# Reshaping a nanobody interface on gamma-glutamylcyclotransferase

The nanobody covers a patch near the C-terminus of gamma-glutamylcyclotransferase from Hyphomicrobiales, where a helix runs into the tail of the chain beside neighbouring loops and strands. All structures and binding outcomes here are computational estimates, and none has been measured.

Target sequence: MLYFAYGSNMDPVQMRQRCPDSTVLSAAVLKGHVLCFPRLSDARQCGVASYEQHPAYDLWGVVYRLSLNDFVRLDAHEGYHAGRRADLNAYNRITITVQIDNTPTGAETYLANRQHRLHLPSTAYLKHLCDGARYHGLPAAYQSMLTSLPCSDRV

Starting nanobody: QVQLVESGGGLVQAGGSLRLSCAASGFLSDGYAFAWFRRAPGKEREFVAAIGGIGGITFYTDSVKGRFTISRDHAKNTVSLQMNSLRPEDTAVYYCATNHVLDKKGYWGQGTRVTVSA

Here is the predicted structure of the unmutated complex.
Amino acid sequence: MLYFAYGSNMDPVQMRQRCPDSTVLSAAVLKGHVLCFPRLSDARQCGVASYEQHPAYDLWGVVYRLSLNDFVRLDAHEGYHAGRRADLNAYNRITITVQIDNTPTGAETYLANRQHRLHLPSTAYLKHLCDGARYHGLPAAYQSMLTSLPCSDRV
Amino acid sequence: QVQLVESGGGLVQAGGSLRLSCAASGFLSDGYAFAWFRRAPGKEREFVAAIGGIGGITFYTDSVKGRFTISRDHAKNTVSLQMNSLRPEDTAVYYCATNHVLDKKGYWGQGTRVTVSA
Repeated sequence: MLYFAYGSNMDPVQMRQRCPDSTVLSAAVLKGHVLCFPRLSDARQCGVASYEQHPAYDLWGVVYRLSLNDFVRLDAHEGYHAGRRADLNAYNRITITVQIDNTPTGAETYLANRQHRLHLPSTAYLKHLCDGARYHGLPAAYQSMLTSLPCSDRV
Repeated sequence: QVQLVESGGGLVQAGGSLRLSCAASGFLSDGYAFAWFRRAPGKEREFVAAIGGIGGITFYTDSVKGRFTISRDHAKNTVSLQMNSLRPEDTAVYYCATNHVLDKKGYWGQGTRVTVSA
């Protein structure tokens, strides 16, 4: 099964730890969506990544091939429980269509259950995204955008 | 030396509008994010809006989304916050801040007061 990562799971070190059976398929893009941080992670003490529709932007990430056991591990990390009300999960697993070299590809991803207040990522959290984006060769303009995002821990 | 100077605060009636400005000097700001925070009396400072350096992606707290617009003028090295449909709960001192993924301390302005009367 395919998984689209656009947040900290783009970092190959973190992803190997979370999903030991995973393999990288390709960089990919979710067109017409923009990165946002609508949820606080208590464990990280910062805003964590999700996305929303926005026609001016494209959301880049990595498609992985996961085993069924990898999805069980990843669901636990994301606070998703199948059969529980969506508003009780931290993230909800959904099926989306991403583009790999302009070829439509179905993949699972995680969409945050939004909180009332918007949060900012920390520098440590963003480093996972920046390192992952560089490792997987995401577009240079996208890498530059990530390094210029606002962070919570400079205040 | 880096400086951030906010302006445009004042007294306005509920439903009215204000435009805040933040002038940056002492550095090239193109790669820096800018954010507006606010502090109401007796409350903690809270995030309001931000604009990224590259690509200009904007972020808004839910209570201001659709009412406030952050923008920047790269030629003038300024960031603006257009505040429409103001409410009494928007009353606060508004601070401009820089923000960057590197481990540097950010920079803050001294703030501009916004008072929204019922």

Residues are numbered sequentially along each chain, without an antibody numbering scheme. Each step changes the binder and is compared with the baseline, the best design so far. A change is carried forward only if it scores above that baseline.

## CDR1 and CDR2 at the end of the helix

Step 1 makes G53S in CDR2, where the glycine backbone hydrogen-bonds to target S148. Predicted affinity decreases. The variant has no reliable modelled pose, but such a close backbone approach may leave little room for a side chain.

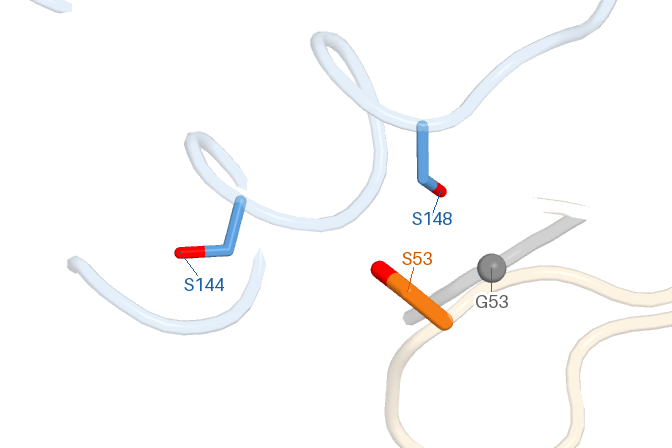
G53S near target S144 and S148, with the old residue in gray, the new one in orange and target residues in blue. Each close-up shows one of several predicted models, with close polar atoms joined by dashes; the text counts only contacts that most of the models share.

Step 2, G31P, replaces a CDR1 glycine that only grazes target S148. Predicted affinity is about the same. Proline grazes the same serine, and a new contact between binder K104 and target R154 brings no evident benefit.

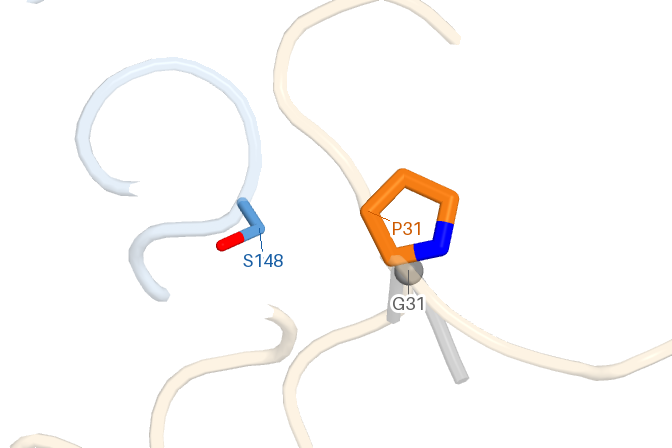
G31P beside target S148.

## CDR3 and CDR2 along the helix and tail

Step 3 introduces H100L in CDR3, where histidine lightly touches target T147 and R154. The variant scores below the baseline. It cannot be placed on the target with confidence, so contacts offer no explanation.

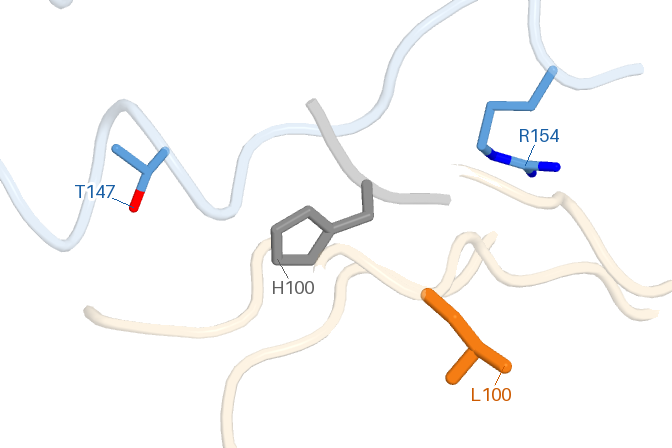
H100L laid onto the earlier pose, with target T147 and R154.

Step 4, G53R, returns to the glycine whose backbone bonds to target S148. The predicted effect is negative, again without a dependable pose. Since both small serine and long arginine fare poorly, the loop probably relies on glycine's compactness or backbone freedom.

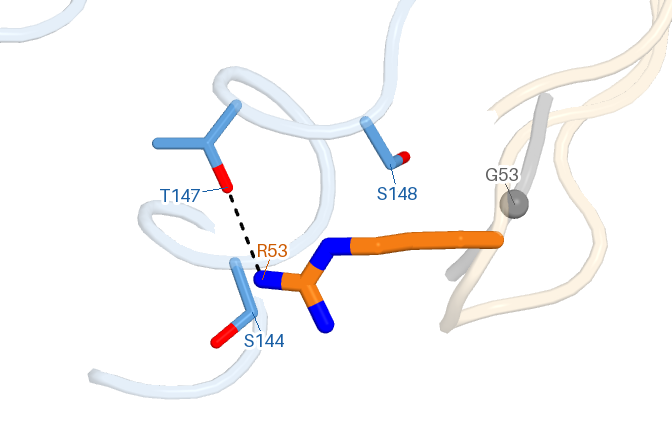
G53R with target S144, T147 and S148.

Step 5 tries H100N at the histidine that skims target T147 and R154. Predicted affinity increases, and N100 joins the baseline. Asparagine lies loosely against target T147 and S148, while binder F37 loses contact with target V155. A compact polar group may suit these hydroxyl-bearing neighbours better than histidine or leucine does.

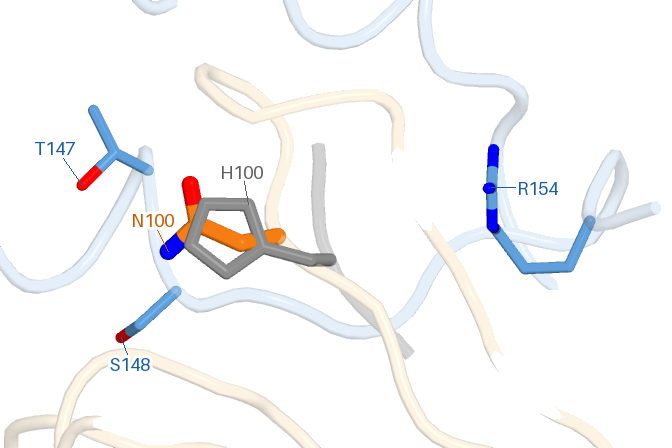
H100N with target T147, S148 and R154.

Step 6, G106Q, alters a CDR3 glycine that scarcely reaches target R154. The result is a predicted gain, and Q106 is kept. Glutamine rests against target V155, and binder N99 adds a hydrogen bond to the backbone of target L149, though binder I54 stops packing against target S148. The benefit may come from reaching the tail or from seating CDR3 better.

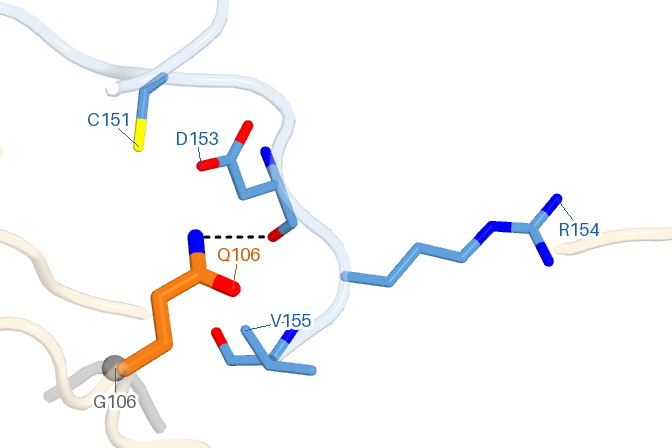
G106Q with target C151, D153, R154 and V155.

## Around target L149 and P150

Step 7 makes A33Y in CDR1, where alanine nestles against target L149 and P150. Predicted affinity decreases sharply. No trustworthy pose emerges, plausibly because a ring cannot fit a space suited to a methyl group.

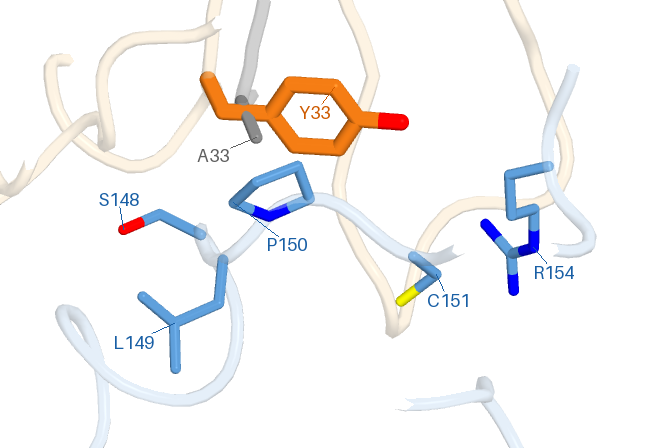
A33Y beside target S148, L149, P150 and C151.

Step 8 is N99K in CDR3. The asparagine hydrogen-bonds to the backbone of target L149 and C151 and lies against P150 and C151. The change is expected to reduce affinity. Lysine retains only the packing on C151, suggesting that its long side chain cannot reproduce the short amide's bonding geometry.

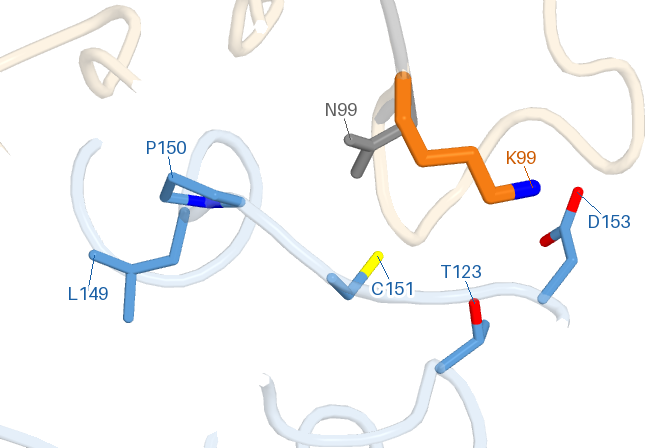
N99K with target L149, P150, C151 and D153.

Step 9, F59V, replaces a CDR2 ring that contacts target F37, L118, L149 and P150. A predicted loss follows. Valine merely brushes target L118 and L120, and binder A33 loses touch with target L149. Although hydrophobic, valine seems too short to cover this nonpolar patch.

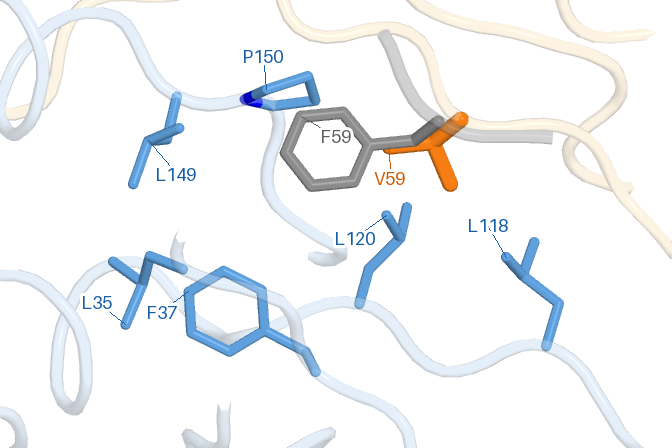
F59V among target F37, L118, L120, L149 and P150.

Step 10 tries A33T at the alanine facing target L149 and P150. It scores far below the baseline. Threonine makes only faint contacts, binder G53 and I54 lose backbone hydrogen bonds to target S148, and I54 parts from target M145. Together with the tyrosine result, this suggests that extra bulk here disturbs the surrounding fit.

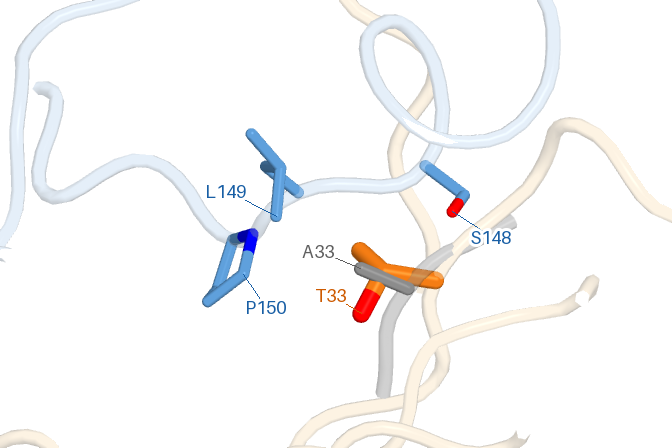
A33T beside target S148, L149 and P150.

Step 11, G52N, changes a CDR2 glycine in marginal contact with target S148. The predicted effect is neutral, so glycine stays. Asparagine reaches target L149 and binder I54 regains its packing on target S148, but binder A33 and I54 lose contact with target L149 and M145, respectively. These shifts may cancel out.

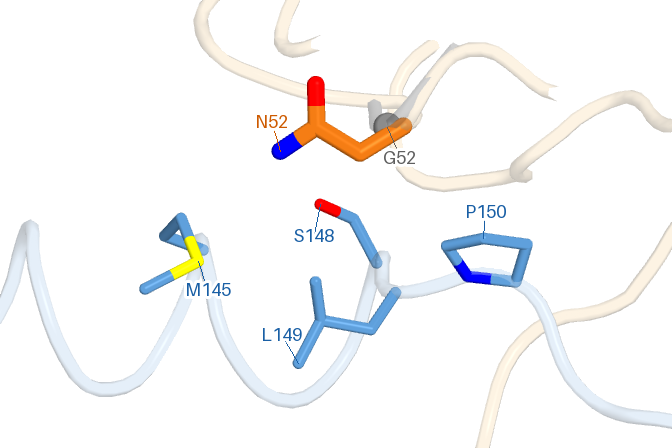
G52N with target M145, S148, L149 and P150.

Step 12 makes N99F, replacing the asparagine bonded to the backbone of target L149 and C151. Predicted affinity falls. Phenylalanine still lies against target P150 and C151, and binder F37 picks up target L120, but the hydrogen bonds are gone. As with lysine, packing apparently cannot make up for them.

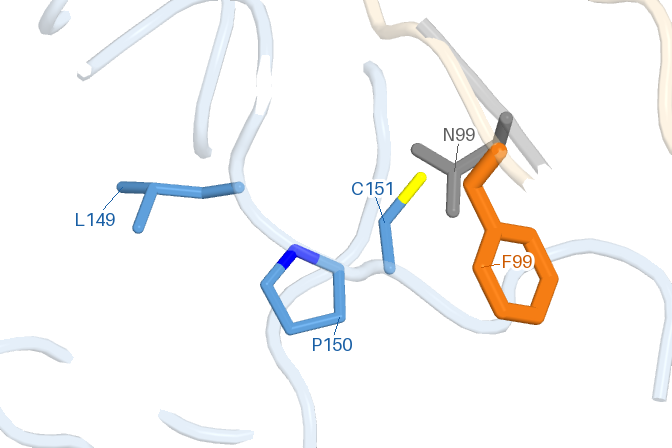
N99F against target L149, P150 and C151.

## The loops around target T147 and S148

Step 13 introduces Y32H in CDR1, where tyrosine hardly touches target S148. The predicted loss is large. Histidine has no stable target contact, binder I54 leaves target M145, and binder N99 loses its bond to target L149, although binder K65 gains a salt bridge with target E52. The tyrosine may support the binding loops from within the nanobody.

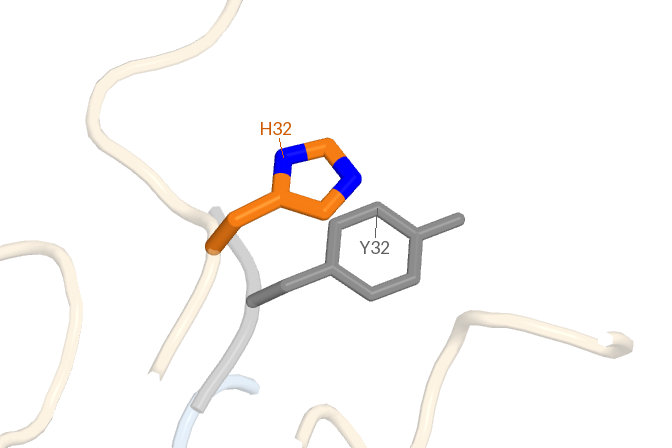
Close-up of Y32H in the binder.

Step 14, L102T, swaps a CDR3 leucine that rests on target T147. The variant scores level with the baseline, and leucine remains. Threonine keeps that contact and binder I54 packs against target S148 again, so this position seems to tolerate a smaller, more polar residue.

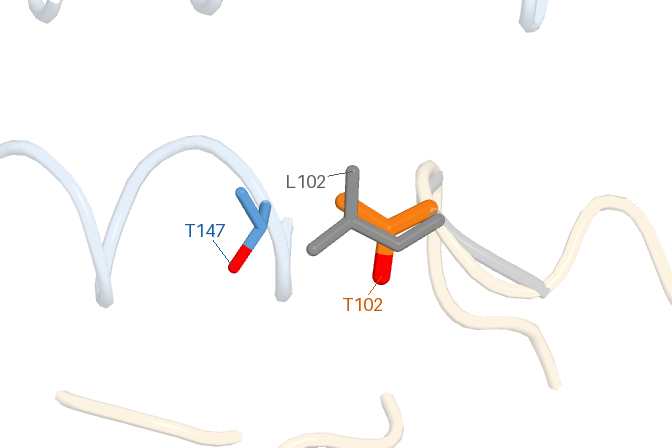
L102T beside target T147.

Step 15 tries G52A at the glycine that grazes target S148. This is expected to enhance affinity, and A52 enters the baseline. Its methyl group meets target L149, and binder I54 regains packing on target S148. In the framework, binder R45 forms a salt bridge with target D153, which binder W108 also contacts. Alanine probably fills a small gap without displacing its neighbours as asparagine appears to do.

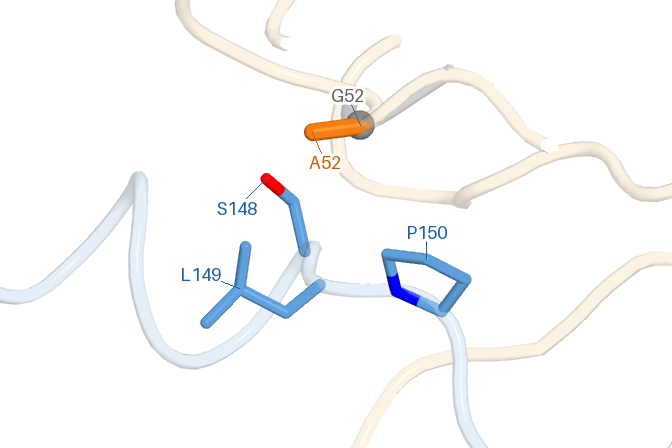
G52A with target S148, L149 and P150.

## The tip of CDR2

Step 16, G56L, replaces a glycine in light contact with target Y57. Predicted affinity is essentially unchanged, and the change is set aside. The leucine backbone hydrogen-bonds to Y57 and the pose shifts. Among other exchanges, binder G31 gains a bond to target T147, while binder R45 loses its salt bridge and G53 its bond to the target S148 backbone. The two arrangements appear to balance.

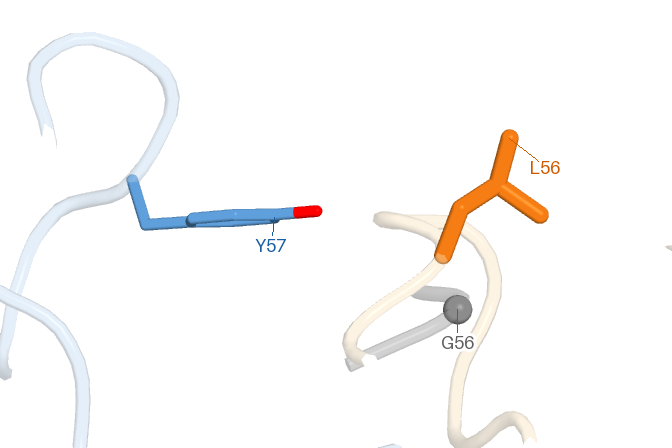
G56L beside target Y57.

Step 17 makes I54W, where isoleucine sits against target S144, M145 and S148. The predicted effect is negative. Tryptophan keeps the serine contacts and the backbone bond but loses M145. Binder W108 moves from target D153 to V155, and the salt bridges from binder R45 and D62 to target D153 and R114 disappear. The larger ring may fit the helix poorly and unsettle distant contacts.

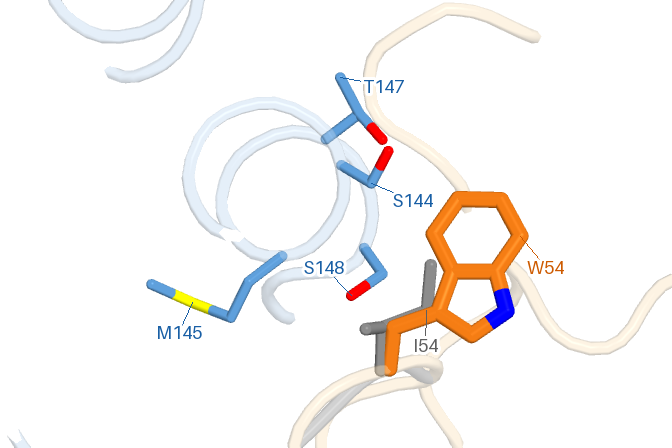
I54W with target S144, M145, T147 and S148.

## The interface as a whole

The best design carries G52A, H100N and G106Q. Its predicted affinity is far above that of the start, and its interface is modelled with confidence.

Final nanobody: QVQLVESGGGLVQAGGSLRLSCAASGFLSDGYAFAWFRRAPGKEREFVAAIAGIGGITFYTDSVKGRFTISRDHAKNTVSLQMNSLRPEDTAVYYCATNNVLDKKQYWGQGTRVTVSA

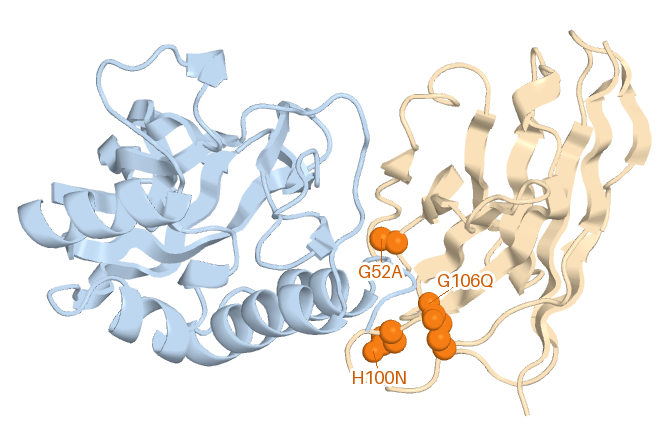
The final complex, with the target in pale blue, the binder in pale orange and the changed side chains as orange spheres.

The predictions favor a binder that hydrogen-bonds to the target backbone from T147 to C151. In the final model, binder G53 pairs with target S148, binder N99 with target L149 and C151, and binder N100 and V101 with target T147. Glycine at 53 and short amides at 99 and 100 are the preferred residues among those tried.

Around these bonds, the models favor nonpolar side chains matched to the available space: alanines at binder positions 33 and 52 against target P150 and L149, isoleucine at 54 against target M145, and an aromatic ring at 59 on the hydrophobic patch. Binder Y32 and Q106 are also favored, although neither is a main contact in the final model.

Binder positions 31, 56 and 102 accept the changes tried with no predicted benefit. The predictions argue against adding bulk at 33, 53 or 54, shrinking F59, placing leucine at 100, giving up the hydrogen bonds of N99, or treating Y32 as dispensable because it makes so little contact.